# Mutating a minibinder against CheW

The target was the chemotaxis protein CheW from a Burkholderiales bacterium.

Target sequence: MAKRVSLREYQHGLVARLRAVADAPAAPVSMLGLQIGRDNWLVELSDAGEVLPLPNFVSVPLTRSWYCGVANVRGNLYSIVDLAAFIGETPTHPTVDSRVLLVGQKFGVNCGILVSRMLGLRKPEQLTRKEQTSIDRPWIKAQYLDDDGALWTELAMRELIQHPDFLQVGI

Starting binder: SLPPLSIEVFAEAVRKLLELVKEAREEKGSKEPDPKNLGIVANWVRQVIESYPEHREEREEAVRRVVEEFQ

Folding the sequences together gives this model.
Amino acid sequence: MAKRVSLREYQHGLVARLRAVADAPAAPVSMLGLQIGRDNWLVELSDAGEVLPLPNFVSVPLTRSWYCGVANVRGNLYSIVDLAAFIGETPTHPTVDSRVLLVGQKFGVNCGILVSRMLGLRKPEQLTRKEQTSIDRPWIKAQYLDDDGALWTELAMRELIQHPDFLQVGI
Amino acid sequence: SLPPLSIEVFAEAVRKLLELVKEAREEKGSKEPDPKNLGIVANWVRQVIESYPEHREEREEAVRRVVEEFQ
């Protein structure tokens, strides 16, 4: 015997199917390209906040060399970190192209990352994931090659901001 | 090894950071400082005090005096 479905049950089933579509894994989305030192990096858009021109920041004595200082962004103070210097590369020399990428609000921290320049959005179809051979840095999520053979490194934002060395601003 | 840290340099740094908190509060027109803004200052103070334990009490007293100036 076929089961009879009331109008109300049908409408609930429709709502449930619409919610399941909304909750389905999203299609791969573009990532935000950054230049850190001379290297190409990627950040998931959901991990990124606002991109700012280089702000004025107040330097703080007795902090790590990678800690640029504190900036006031519309009444909210942000710690600004030179990511190149943090990962042990040559410190970023600010230019007119320099930007600060704020960390996404979902992380609950007021932090920004100084980058040499923004490189725009990179679509997933333009990137081929490399097989992982060894990753000894927790802030590296994955690496990719683009169609021109250039290397791109994906930043693990949560691993970066939760890293003990990143939290230790004072020397 | 860590460089020496004078109490006067430390106190002046605390003062500058609290001035920045005050400026941020005024920019928002808020009656009270934002706890997140204060958290940046508090975190730095804590880390400095933990890094230089040989003068902990003196630095803690310097912080208290500066905070009283801004209350």

Every structure and outcome here came from computation, not from measurement.

## Where the binder's helices meet CheW

Round 1 combined V21W, D34T and Q47S. The binder's V21 and D34 only grazed target L77 and N76, respectively, while Q47, on helix 2, hydrogen-bonded to the backbone of target L167, V169 and G170 and rested against Q168. Computationally, the mutant bound far less favorably than the starting design, which remained the incumbent. It could not be placed reliably on CheW. Serine was probably too short to reach that backbone, though the other mutations may have contributed.

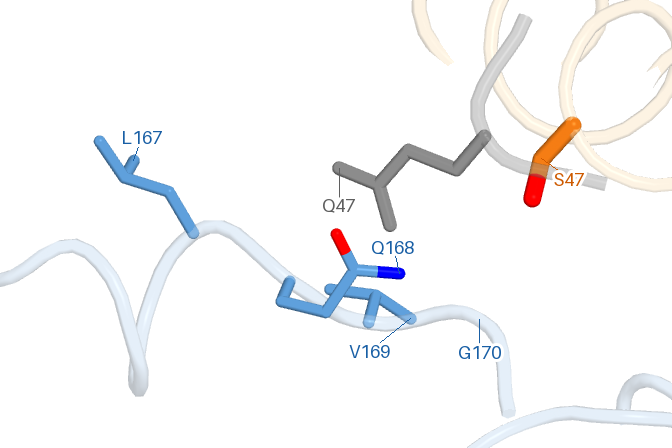
Q47S beside target L167 to G170, with the old side chain in gray, the new one in orange and target residues in blue. Throughout, dashed lines are the polar contacts of just the one model drawn; the text counts only contacts that most of the models share.

Round 2 tested L20S alone. This helix 1 leucine lay against target V58, V70 and L77. On this prediction, the mutation would make binding much weaker. Of those partners, serine kept only L77, and binder P3 also lost target I171. A small polar side chain presumably left this hydrophobic patch poorly covered.

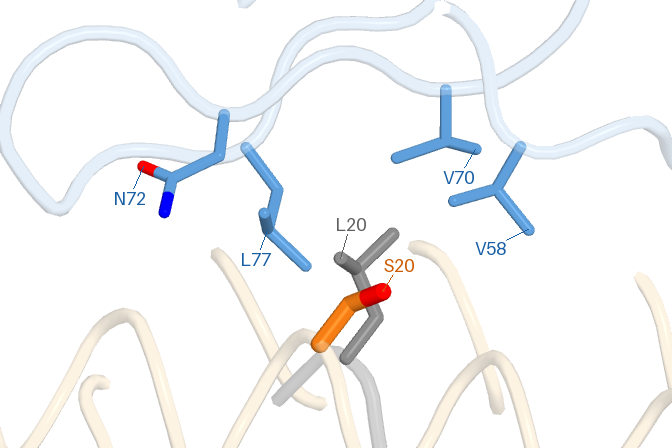
L20S with target V58, V70, N72 and L77.

Round 3 brought together E27D, N37L and W44Q. Binder E27 hydrogen-bonded to target N72 and leaned on R74, while binder N37 bonded to the backbone of target G75 and L77. The ring of W44 covered target V60 and bonded to the backbone of P61. Per the model, the trio probably lowered affinity sharply, and no dependable complex emerged. Each mutation disturbed a hydrogen-bonding side chain, so none could be singled out.

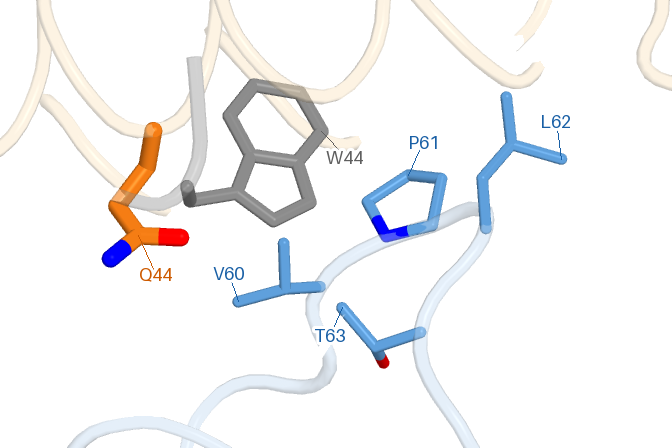
W44Q with target V60, P61, L62 and T63.

## Around the target's G75 turn

Round 4 made A24D, where the helix 1 alanine sat against target G75. The mutant was predicted to bind far worse and had no convincing position on CheW. Glycine lets a neighboring helix approach very closely, and there was probably no room for a larger side chain, particularly a charged one that needs water around it.

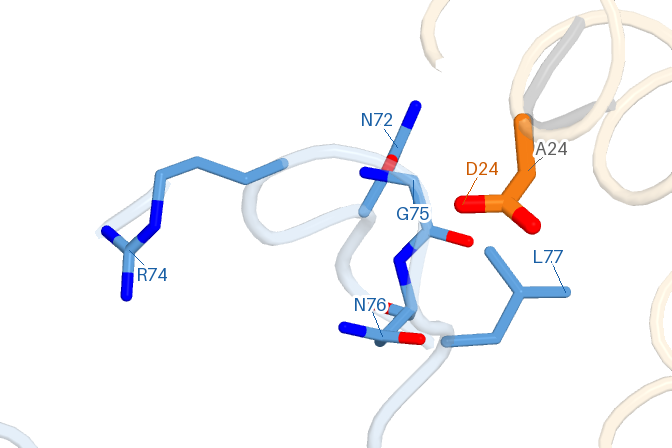
A24D overlaid on the earlier design's pose, near target N72 and R74 to L77.

Round 5 combined A13R, A24E and N37V. Binder A13 touched target P61, A24 met target G75, and N37 held the backbone of target G75 and L77. Against the incumbent, the computed outcome was strongly negative for binding, with no trustworthy pose. Glutamate may have crowded the turn, and a valine side chain cannot form asparagine's hydrogen bonds, but these effects could not be separated from that of the arginine.

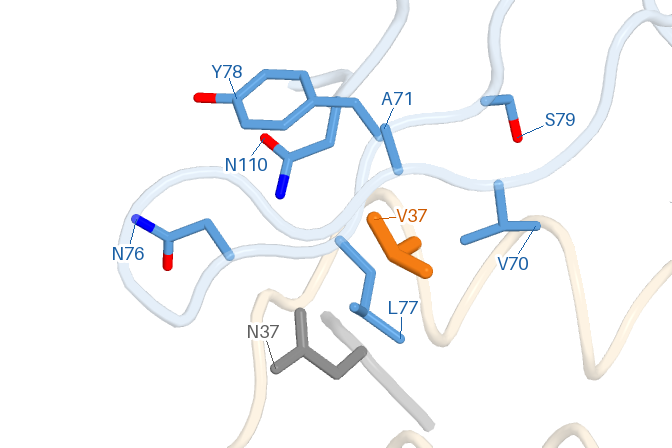
N37V overlaid on the earlier design's pose, with target residues including V70, N76, L77 and Y78.

## The target's C-terminal tail and nearby loops

Round 6 introduced A13G, Q47R and Y52M. Binder A13 rested on target P61, Q47 bonded to the backbone of CheW's tail, and Y52 brushed target L62 and I171. Swapping these in left a stronger predicted binder, which became the incumbent.

R47 gave up the backbone bonds but hydrogen-bonded to target Q168, M52 settled against target L62, and G13 hardly reached target P61. Elsewhere, binder K16 gained hydrogen bonds to the side chain and backbone of target S59, while P3 lost target I171. Removing the methyl at position 13 may have let helix 1 shift toward CheW, although no variant isolated that mutation.

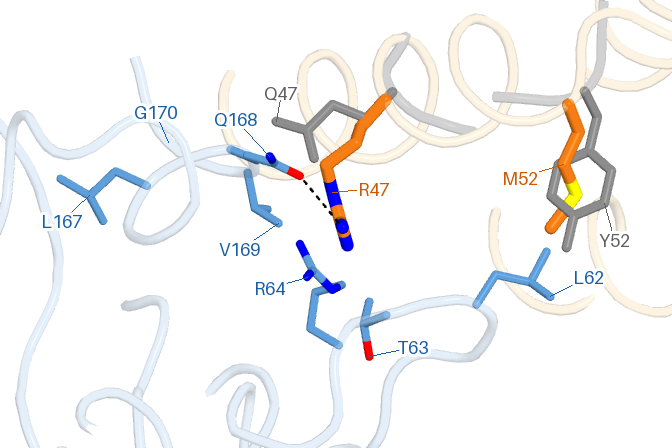
Q47R and Y52M with target L62 to R64 and L167 to G170.

Round 7 tried A24Q in the new incumbent, where the alanine touched target G75 and L77. Computationally, this binder compared very unfavorably with its parent, and its placement was uncertain. Glutamine is neutral, so charge alone seemed unlikely to explain the trouble at position 24. Size was the simpler explanation.

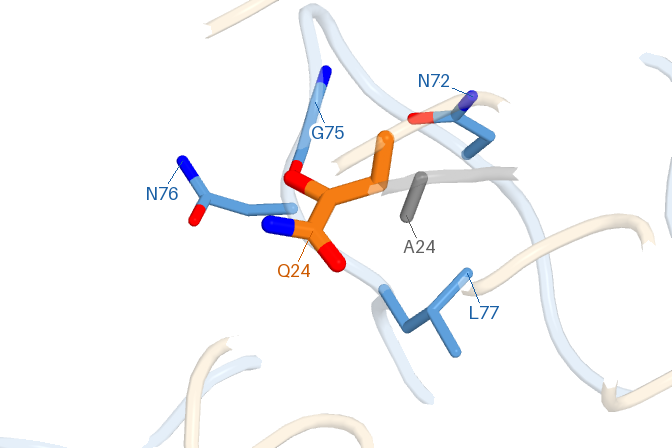
A24Q with target N72, G75, N76 and L77.

Round 8 made the reversion R47Q, removing the arginine that lay against and bonded to target Q168. On this prediction, glutamine would make binding stronger, and it was carried forward with G13 and M52. The backbone bonds to target L167, V169 and G170 returned, along with packing against Q168 and G170, though binder M52 slipped off target L62.

An amide both donates and accepts hydrogen bonds, which probably suited this exposed backbone better than the long, donor-only arginine side chain. The result also suggested that round 6 had improved in spite of Q47R.

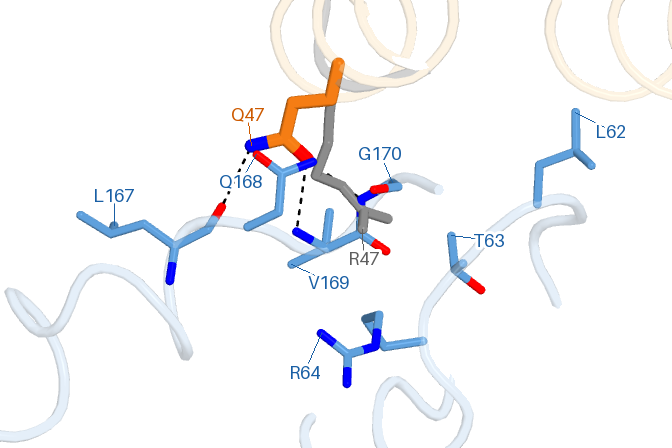
R47Q with the target's L167 to G170 stretch and L62 to R64.

## The rim and the hydrophobic center

Round 9 combined K28L, M52Y and R59L. Binder K28 lay against target G75 and hydrogen-bonded to N76, M52 skimmed target I171, and R59, on helix 3, had no lasting contact with CheW. Per the model, the set probably boosted affinity, and all three mutations entered the incumbent.

L28 still met target G75 but lacked the hydrogen bond, Y52 stayed marginal, and L59 made no steady contact. Binder P3 regained target I171 and K16 picked up target V58, while V9 lost target L62. These small shifts did not clearly explain the gain.

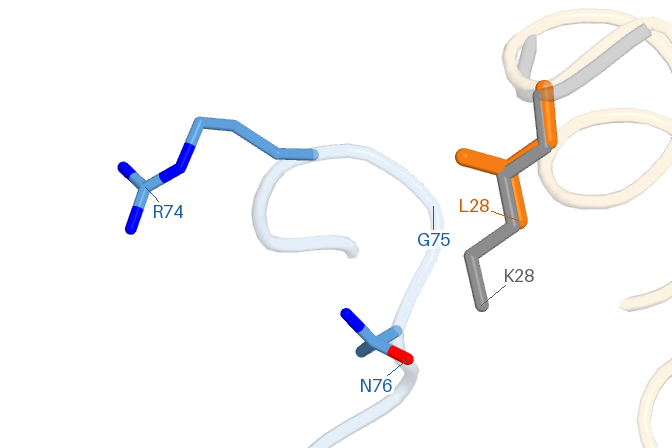
K28L with target R74, G75 and N76.

Round 10 made F10S, L20M and W44Q. Binder F10 covered target L62, L20 occupied the patch of target V58, V70 and L77, and W44 lay across target V60 and P61, bonding to the latter's backbone. The mutant was predicted to bind far worse, and no reliable arrangement was found. Replacing two aromatic rings with polar groups probably removed much of the hydrophobic packing. As in round 3, W44Q came with other mutations, so its share was unknown.

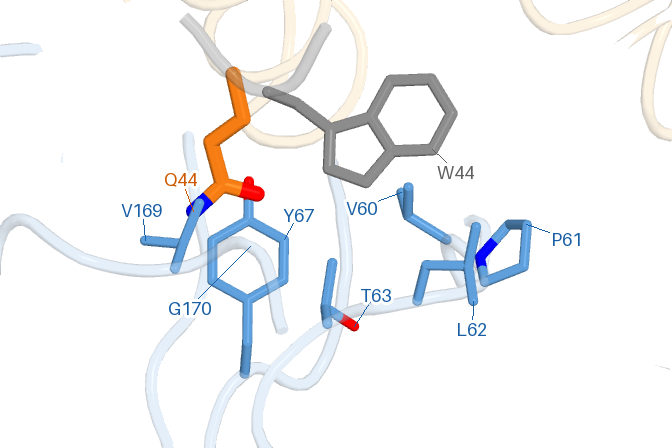
W44Q overlaid on the earlier design's pose, with target V60 to T63, Y67, V169 and G170.

Round 11 tested F10K alone, replacing the ring that rested on target L62. Relative to the incumbent, the computed outcome was heavily negative for binding, and the binder had no well-defined place on CheW. A flexible, charged lysine was probably a poor partner for leucine. The phenylalanine may also have helped hold the binder's own helices together.

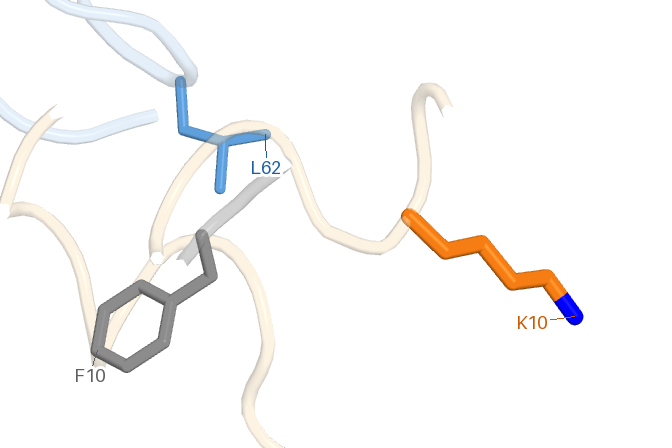
F10K overlaid on the earlier design's pose, beside target L62.

## Polar contacts around the edge

Round 12 combined K16D, A24V and Q47K. Binder K16 touched target V58 and bonded to S59, A24 faced target G75, and Q47 held the tail backbone. Swapping these in left a much weaker predicted binder.

D16 lost the hydrogen bonds and scarcely reached target V58, K47 merely rested on target Q168, and V24 met target N72 as well as G75. Binder E27 and I40 also lost their packing against target R74 and Y78, respectively. Missing hydrogen bonds and a valine wedged against the turn could both have mattered.

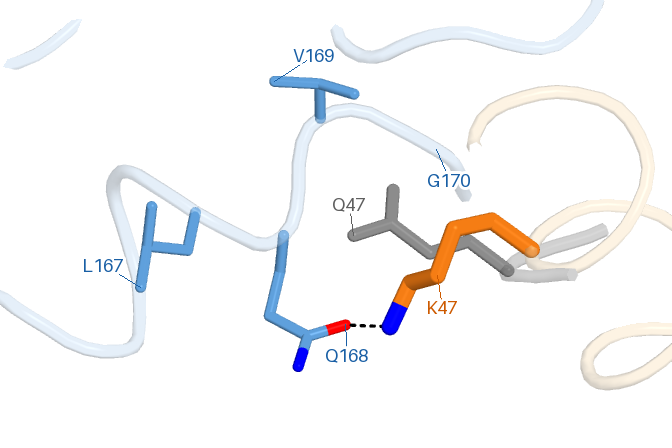
Q47K with target L167, Q168, V169 and G170.

Round 13 made K36T on helix 2, where the lysine only brushed target G108 and N110. Computationally, the mutant bound less favorably than the incumbent. Threonine kept just a faint contact with target N110, a change too small to explain the result. One possibility was that a beta-branched residue suited the helix less well.

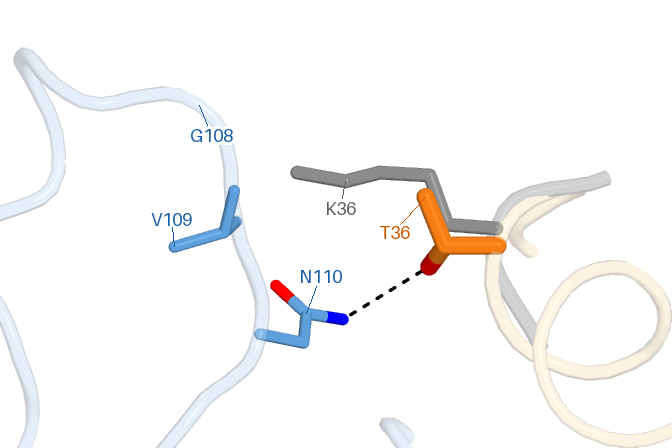
K36T with target G108, V109 and N110.

Round 14 introduced L28R, P33G and Q47N. Binder L28 touched target G75, the loop residue P33 had no persistent target contact, and Q47 bonded to CheW's tail. On this prediction, the combination would make binding weaker.

R28 still met target G75, but N47 touched target Q168 without the backbone bonds, and binder L17 lost target V70. Asparagine carries the same amide as glutamine on a side chain one carbon shorter, so it probably fell short of the backbone. A more flexible loop at G33 may have added to the cost.

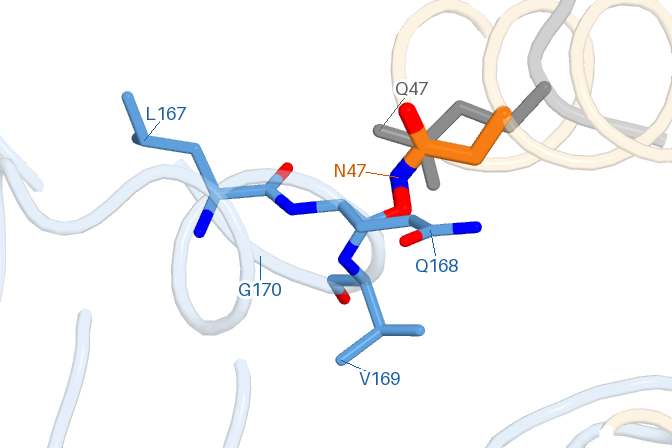
Q47N beside target L167 to G170.

## Helix 1 against the target's valines

Round 15 combined F10Y, L17I and L20F. Binder F10 lay on target L62, L17 on target V60 and V70, and L20 on target V58, V70 and L77. Per the model, these mutations probably lowered affinity a great deal, and the incumbent stayed.

Y10 kept target L62, and F20 added target A71 to the leucine's partners. However, I17 lost target V70, and binder K16 lost its bond to the side chain of target S59. The altered shapes may have nudged helix 1 out of position despite their similar chemistry.

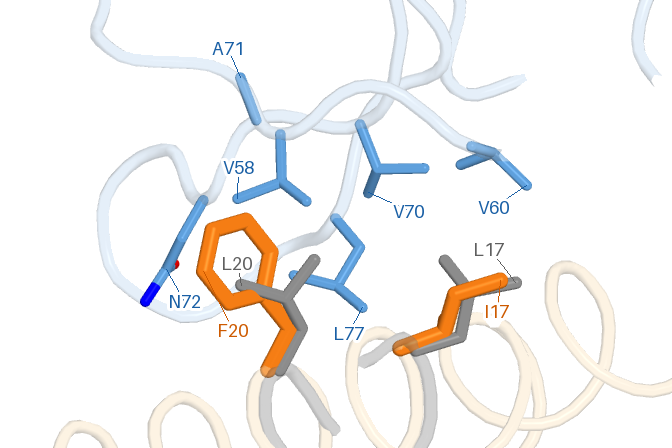
L20F and L17I with target V58, V60, V70, A71, N72 and L77.

## The interface as a whole

The best design came from round 9 and was predicted to bind far better than the start. After the reversions at positions 47 and 52, it differed only by A13G, K28L and R59L, none of which was tested alone.

Final binder: SLPPLSIEVFAEGVRKLLELVKEAREELGSKEPDPKNLGIVANWVRQVIESYPEHREELEEAVRRVVEEFQ

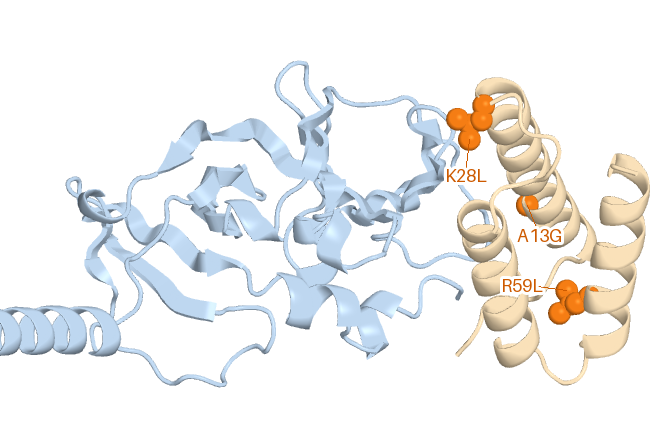
The final complex, with CheW in pale blue, the binder in pale orange and the side chains that differ from the start as orange spheres.

The predictions favored a closely fitted hydrophobic center: binder F10 on target L62, L17 and L20 across target V58, V60, V70 and L77, I40 on target L77 and Y78, and W44 over target V60 and P61. Against the target's G75 turn, they preferred alanine at binder position 24 to every larger residue tried.

Around that center, they favored polar side chains able to reach CheW's exposed backbone. The clearest case was glutamine at binder position 47, facing target L167, V169 and G170. Binder N37 at target G75 and L77, and K16 at target S59, appeared to play similar roles, although they were only mutated alongside other residues.

The predictions argued against small polar or charged residues in the center, added bulk at position 24, and side chains at position 47 that lack glutamine's reach or its amide. Even a set of conservative swaps along helix 1 was disfavored, suggesting that this surface needs the right shape as well as the right chemistry.